# Substitutions in a minibinder against a YbjN domain-containing protein

The target is a YbjN domain-containing protein from the Erythrobacter/Porphyrobacter group.

Target sequence: MVRLMNAIACLLFLSLSCQAHARNSAEVISASNPAGMVITLLNMGFNPELTTDPVGDPLIISRSNGGVFSVFFFGCNETTHDACQSIRLQVGYDRAKPWNPVEAMQLSAEYPFLAVRLDQEGDPFVHWDLYLGEGIPETVFVRNVRAFEKSVTLAAELVYAEEKADAAE

Starting binder: MSIEDIQKASDKMVGRTVKGKRIIMVLVFGLKDEEGREMALVLVWYEQDGKLRLKEAVVPKEEFAKDVEKNQLRTLKLVD

Structure prediction before any mutation:
């Protein structure tokens, strides 16, 4: 599990954290600063990677031992692909069979900080959008990401429950 | 195959159309599951019916590598 590597990372984070906290505008998270968001995700214990999507907008892939989620950026300048205003936290699932839309809709009703959609093949995407504007407090960002992560973990059992029951038979 | 080799092979699929889905971009990231199995996170953007769409999945690395060697995306259900 990636948590086993935290001892080495903790030593490195202690020295870096002193410098970062002293500078402190890091207490605000915005979509216009994807690099700053990467730092916050690192401090939360994820392994984020900043890249770009097909149109050039920022994209963060945030990995951990137990899962992965993507951060998509919206409201970006169409030419420079910066100054983005909002993000989407997202996890996609790949079912063997199309999922029942009524069951998919129940995820949003049962779990907070989680919306669901089905693609044309009936595979679910779960996501949560945050409008960041000029920035939100880092603690608010962290709580939204943790809430999303927790709901996704619990919801994953429902996404695959039917297929697991069928395979066991 | 390394992730870099798989990414390079996946790049060759850009521009191909599969069942009305024109491949725009493929990103491949390596990871391991709890049991140490080699996995890949794969994101495929494609255009269909004038709209940009995304297929995203975590799949066994070796199975996806076999797909891209055959110019296929069957592990993501983007089949010919």
């Amino acid at each position: 599990m990636v948590r086993l590597m935290n001892a080495i990372a903790c030593l490195l984070f202690l020295s870096l954290s002193c410098q970062a906290h002293a500078r402190n505008s890091a207490e605000v998270i915005s979509a216009s600063n994807p690099a700053g968001m990467v730092i916050t995700l690192l401090n939360m214990g994820f392994n984020p990677e900043l890249t770009t999507d097909p149109v050039g907008d920022p994209l963060i892939i945030s990995r951990s031992n137990g899962g992965v989620f993507s951060v998509f950026f919206f409201g970006c300048n169409e030419t420079t692909h910066d100054a983005c205003q909002s993000i989407r936290l997202q996890v996609g699932y790949d079912r063997a069979k199309p999922w029942n839309p009524v069951e998919a809709m129940q995820l949003s009703a049962e779990y907070p900080f989680l919306a669901v959609r089905l693609d044309q093949e009936g595979d679910p995407f779960v996501h949560w959008d945050l409008y960041l504007g000029e920035g939100i407090p880092e603690t608010v960002f962290v709580r939204n990401v943790r809430a999303f992560e927790k709901s996704v973990t619990l919801a994953a059992e429902l996404v695959y429950a039917e297929e697991k029951a069928d395979a066991a038979e | 195959m390394s992730i870099e080799d798989i990414q390079k092979a996946s790049d060759k699929m850009v521009g191909r159309t599969v069942k009305g889905k024109r491949i725009i971009m493929v990103l491949v990231f390596g990871l391991k599951d709890e049991e140490g199995r080699e996995m890949a996170l794969v994101l495929v953007w494609y255009e269909q019916d004038g709209k940009l769409r995304l297929k995203e999945a975590v799949v066994p690395k070796e199975e996806f590598a076999k797909d891209v060697e055959k110019n296929q995306l069957r592990t993501l259900k983007l089949v010919d």

Every structure and effect described here is computed rather than measured.

## D49→E and E56→L

Q: What happens with D49→E in a binder loop and E56→L in strand 4?

A: The variant is predicted to bind worse than the starting design, which remains the current lead. Binder E56 hydrogen-bonds to target Q90, which leucine's side chain cannot do, while binder D49 has no steady contact. Position 56 is the likelier cause, but the variant cannot be placed reliably on the target.

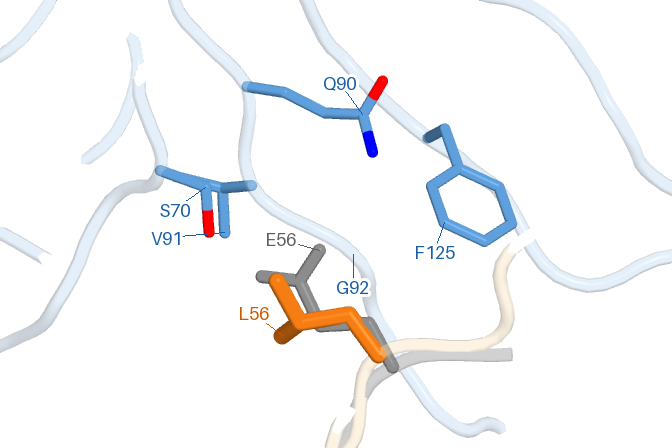
Binder E56→L, overlaid on the earlier pose near target Q90 and F125, with the old side chain gray, the new one orange and target residues blue. Dashes in these pictures mark polar contacts in a single prediction; the text goes by what most predictions agree on, which may be fewer bonds.

## M13→L, F29→L, K55→R and E56→Q

Q: How does the binder fare with M13→L in helix 1, F29→L in strand 2, and K55→R and E56→Q in strand 4?

A: Predicted binding is worse. In the lead, M13 has no steady contact, F29 rests against target E49 and I61, and K55 forms salt bridges with target D119, E121 and D123. Arginine keeps the charge, and glutamine could still hydrogen-bond to target Q90, yet the variant's pose is uncertain. Modest substitutions may add up, or one may dominate.

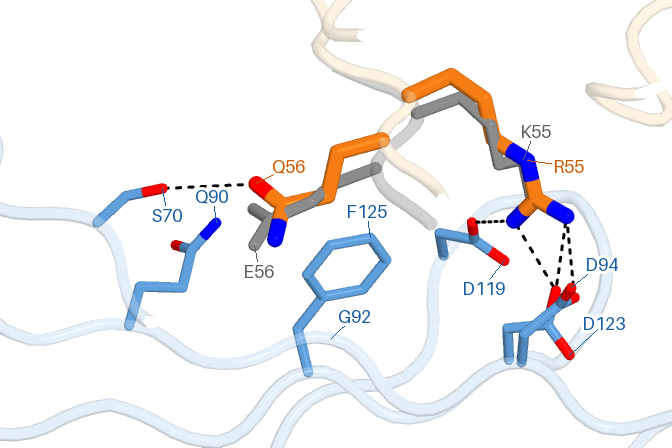
Binder E56→Q and K55→R near target Q90, D119 and D123.

## G30→Q

Q: What does G30→Q do in binder strand 2?

A: Predicted binding is about the same, so glycine stays. Either residue only grazes target R63. Binder I24 gains contact with target P54, without evident benefit.

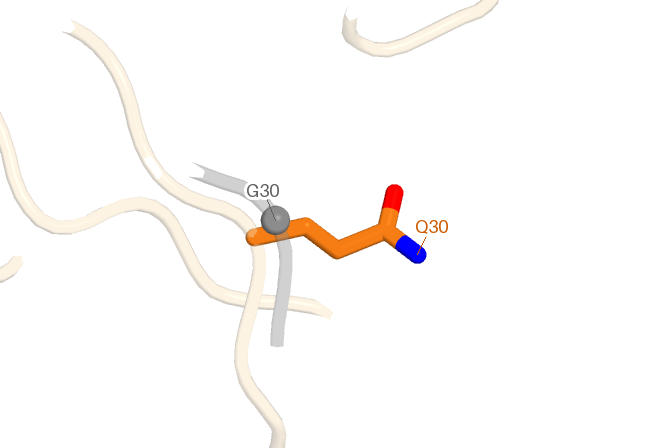
Binder G30→Q, with no target residue near enough to draw.

## W45→Y

Q: What follows from W45→Y in binder strand 3?

A: This variant is predicted to bind worse. The tryptophan lies against target D53, P54 and L59, whereas the tyrosine variant has no dependable pose. Tyrosine's smaller ring probably covers this patch less well.

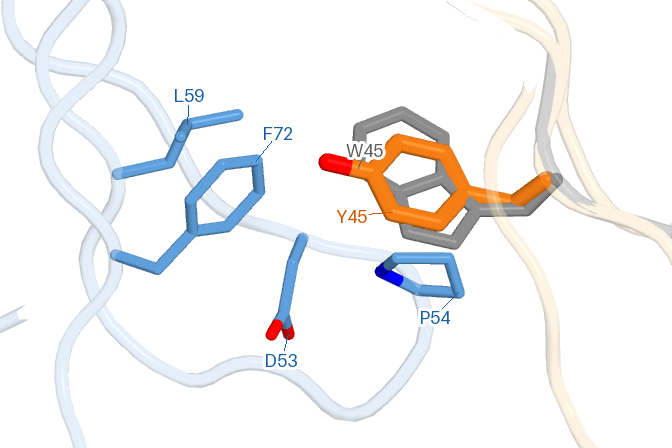
Binder W45→Y, overlaid on the earlier pose beside target D53, P54, L59 and F72.

## Q48→E, R53→T, L54→R and A57→I

Q: What comes of Q48→E in binder strand 3 with R53→T, L54→R and A57→I in strand 4?

A: Binding is predicted to worsen. The lead's R53 lies against target Q120, which Q48 only brushes, while binder L54 meets target F72 and binder A57 meets target D94. Replacing a hydrophobic partner for F72 with a charged one is a plausible cost, though four substitutions and an unresolved pose leave the cause open.

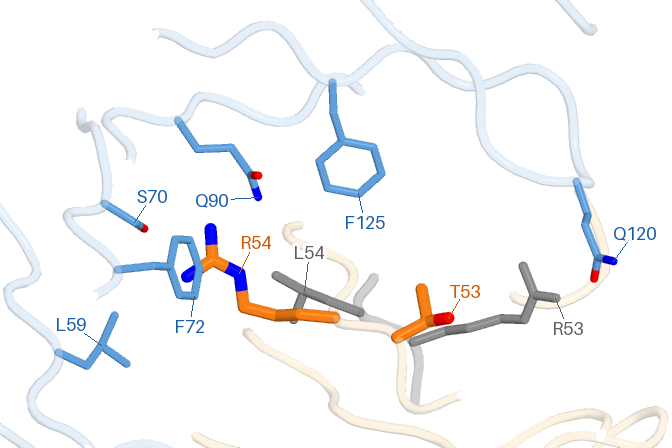
Binder L54→R and R53→T, overlaid on the earlier pose near target F72, Q120 and F125.

## Q72→V

Q: What is the effect of Q72→V in binder helix 3?

A: The variant is predicted to bind far better and becomes the current lead. Neither residue touches the target steadily. Elsewhere, binder K77 gains contact with target E121, while binder L43 leaves target I61 and binder E56 loses its hydrogen bond to target Q90. These contacts do not explain the gain, which may arise indirectly through the binder's fold.

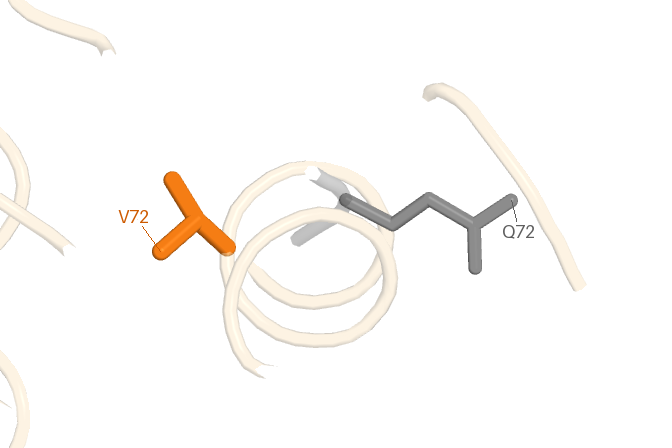
Binder Q72→V, with the old binder overlaid on the new pose and no target residue near enough to draw.

## L31→F and E34→K

Q: How do L31→F in binder strand 2 and E34→K in the following loop fare?

A: Predicted binding is better, and both join V72 in the current lead. Phenylalanine keeps leucine's contacts with target R63 and V68 and also reaches G67. Lysine settles against target G66, which glutamate only skimmed. Binder L43 regains target I61, and binder E56 recovers its hydrogen bond to target Q90 and meets F125. Fuller coverage around the target's glycine loop may help, but neither substitution is tested alone.

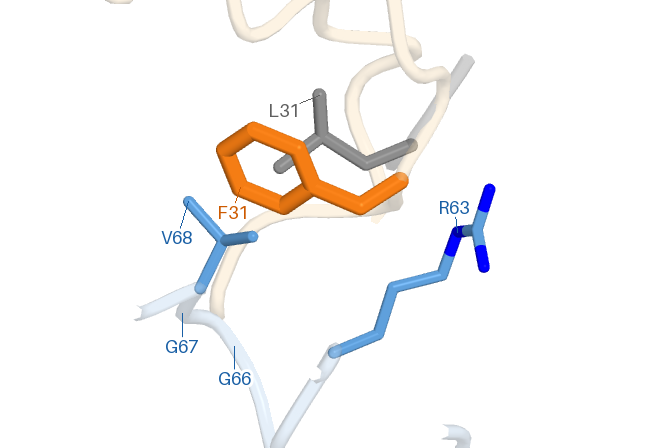
Binder L31→F beside target R63, G66, G67 and V68.

## D5→E

Q: What does D5→E do in binder helix 1?

A: It leaves predicted binding essentially unchanged and is not kept. The charge is preserved, and neither residue has a steady target contact.

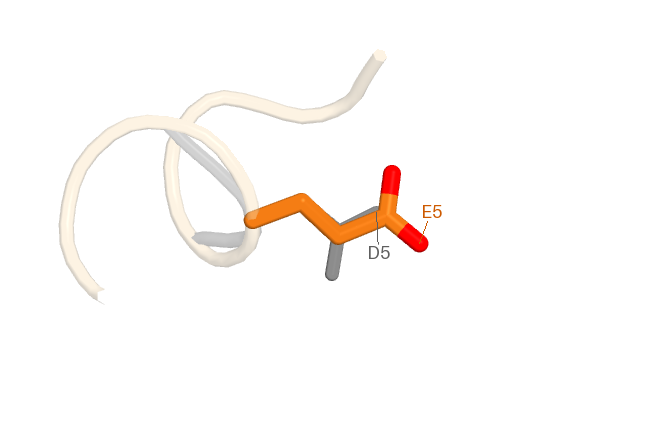
Binder D5→E, with no target residue close enough to show.

## F29→H, F31→N, K34→M and K77→T

Q: What happens when F29→H and F31→N in binder strand 2 accompany the loop substitutions K34→M and K77→T?

A: The variant is predicted to bind far worse than the current lead. The two phenylalanines cover a target patch including I61, R63 and V68, and binder K34 meets target G66. Binder K77 forms salt bridges with target D94 and D123 and hydrogen-bonds to the R95 backbone. No reliable pose emerges after the changes. Losing hydrophobic surface, positive charge or both could be responsible.

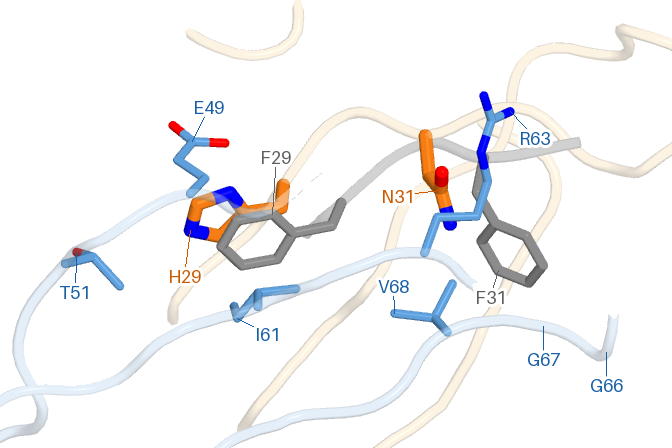
Binder F29→H and F31→N near target E49, I61, R63 and V68.

## L27→K, D33→E, L54→I and K55→H

Q: What results from L27→K and D33→E in binder strand 2 with L54→I and K55→H in strand 4?

A: The prediction is for worse binding. Binder K27 adds a hydrogen bond to target T51, binder E33 still only brushes target G66, and binder I54 retains target F72. However, histidine, shorter than lysine and usually neutral, loses the salt bridges to target D119, E121 and D123. That seems the likeliest cost, although binder L43 also loses target I61, and binder R53 its hydrogen bond to target Q120.

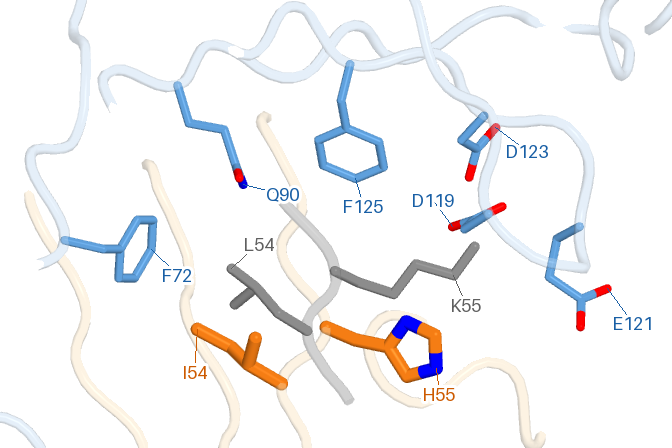
Binder K55→H and L54→I near target F72, D119, E121 and D123.

## I24→S, F31→M, L43→I and R53→K

Q: How does the binder respond to I24→S and F31→M in strand 2, L43→I in strand 3 and R53→K in strand 4?

A: It is predicted to bind far worse. Serine gives up target P54, methionine misses target G67, and the new isoleucine hardly reaches target I61. Lysine still hydrogen-bonds to target Q120 but no longer lies against it. Binder L41 also loses target I61, and binder E56 loses target Q90 and F125. Small packing losses across the sheet appear to accumulate.

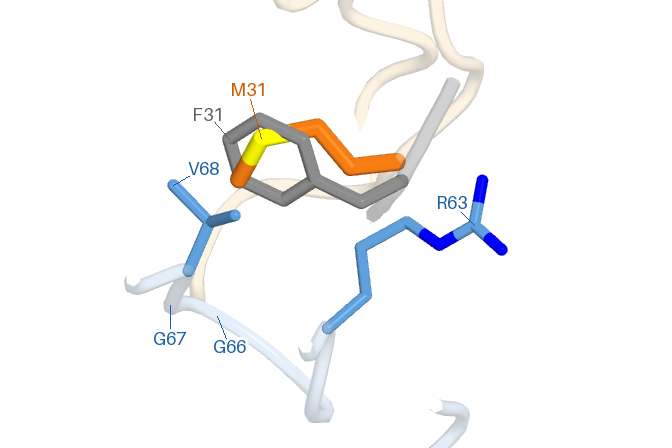
Binder F31→M beside target R63, G66, G67 and V68.

## K21→L, F29→V, F31→Q and R53→E

Q: What about K21→L, F29→V and F31→Q in binder strand 2, together with R53→E in strand 4?

A: Far worse binding is predicted. The substitutions remove both rings over target I61 and V68, the lysine paired with target E121, and the arginine bonded to target Q120. The new glutamate might also be repelled by that acidic region. The pose is uncertain, but every variant that replaces binder F31 fares far worse, always alongside other changes.

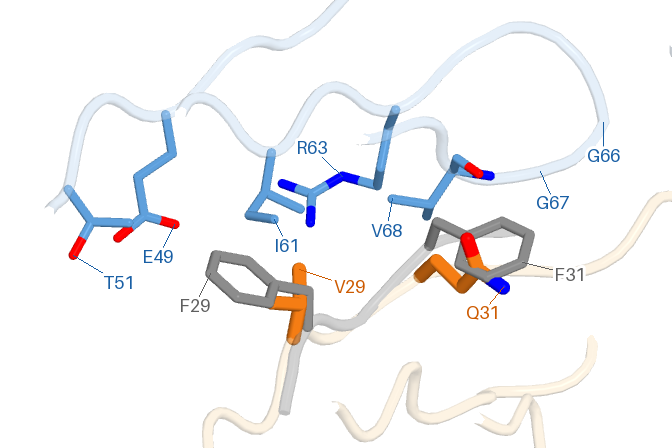
Binder F31→Q and F29→V near target E49, I61, R63 and V68.

## K12→E, M25→K, L43→M and D80→N

Q: What follows from K12→E in binder helix 1, M25→K in strand 2, L43→M in strand 3 and D80→N at the C-terminus?

A: This variant is predicted to bind better, and all four substitutions enter the current lead. Binder K25 keeps target P54 and trades contact with target D53 for a hydrogen bond to the T52 backbone. Binder M43, longer and more flexible than leucine, reaches target F72 as well as I61. Binder F29 extends to target R63 and V68, while binder L41 loses I61. Positions 12 and 80 have no steady contacts, so 25 and 43 are the likelier contributors, though neither is isolated.

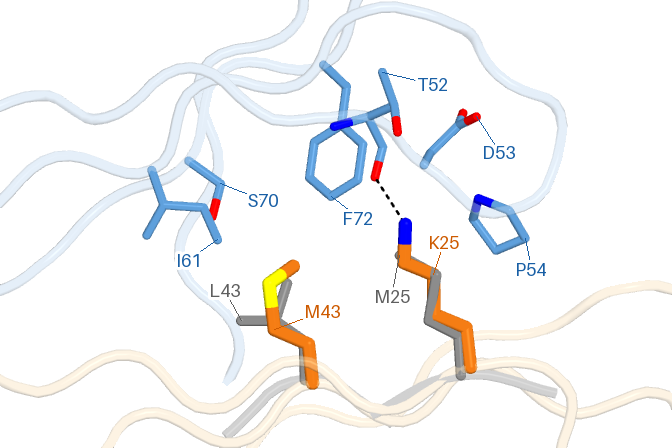
Binder M25→K and L43→M near target T52, P54, I61 and F72.

## K21→H

Q: What does K21→H do in binder strand 2?

A: Predicted binding stays about level, and the lead keeps lysine. The salt bridge to target E121 disappears, as does binder K77's contact with that residue, suggesting that neither is essential.

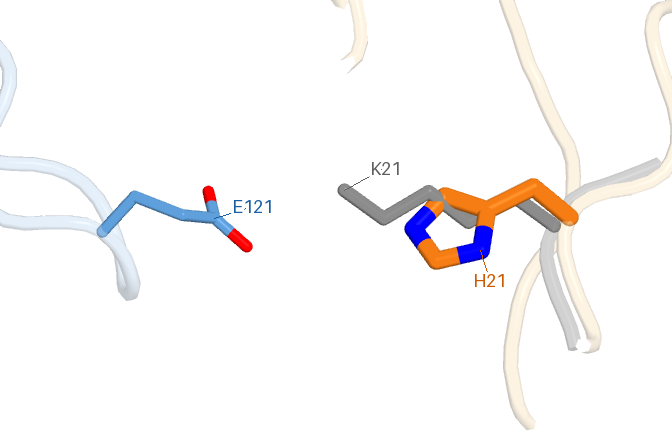
Binder K21→H beside target E121.

## R53→Y

Q: What is the effect of R53→Y in binder strand 4?

A: The variant is predicted to bind about as well as the current lead and is not carried forward. Arginine lies against target Q120 and hydrogen-bonds to it, whereas tyrosine has no steady contact. The interaction apparently contributes little.

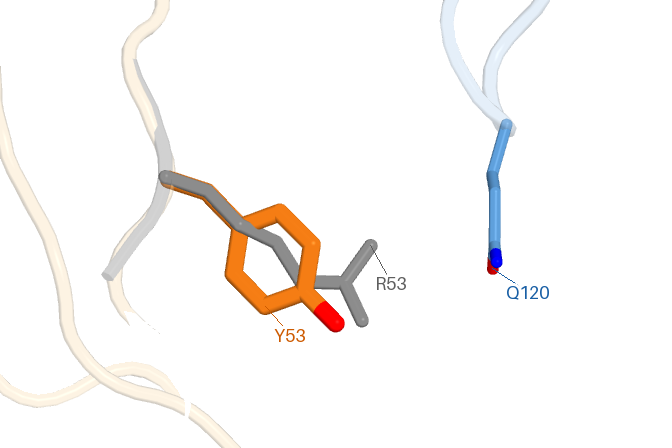
Binder R53→Y beside target Q120.

## The final design and what the predictions favor

The best design carries K12→E, M25→K, L31→F, E34→K, L43→M, Q72→V and D80→N. It has a confidently modelled interface and is predicted to bind far better than the start.

Final binder: MSIEDIQKASDEMVGRTVKGKRIIKVLVFGFKDKEGREMALVMVWYEQDGKLRLKEAVVPKEEFAKDVEKNVLRTLKLVN

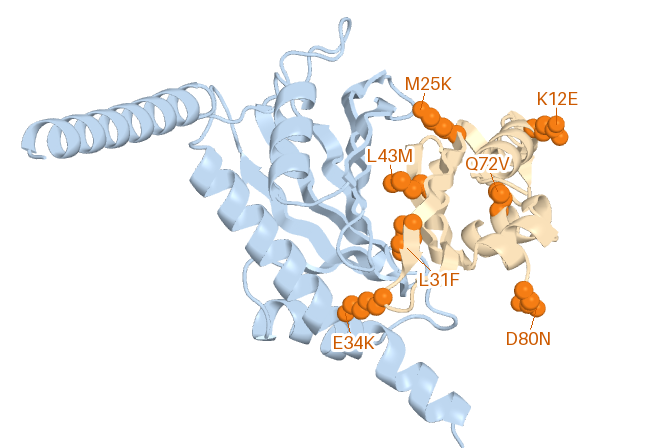
The final complex, with the target pale blue, the binder pale orange and side chains that differ from the start as orange spheres.

The predictions favor large hydrophobic side chains across the binder's sheet: phenylalanines at 29 and 31 over target I61, R63 and V68, methionine at 43 and leucine at 54 against target F72, and tryptophan at 45 over target P54 and L59. Only the tryptophan is tested alone. Valine at binder position 72 is strongly favored despite lacking steady target contact.

Among polar residues, the predictions favor binder lysines at 55 and 77 facing the acidic patch around target D123, and glutamate at 56 near target Q90, although its hydrogen bond is absent from one improved variant. Lysines at binder positions 25 and 34 accompany gains, while 21 tolerates histidine and 53 tyrosine. The changes to avoid, judging mostly from combined substitutions, are shrinking the aromatic side chains, making the hydrophobic face polar and removing positive charge at binder positions 55 and 77.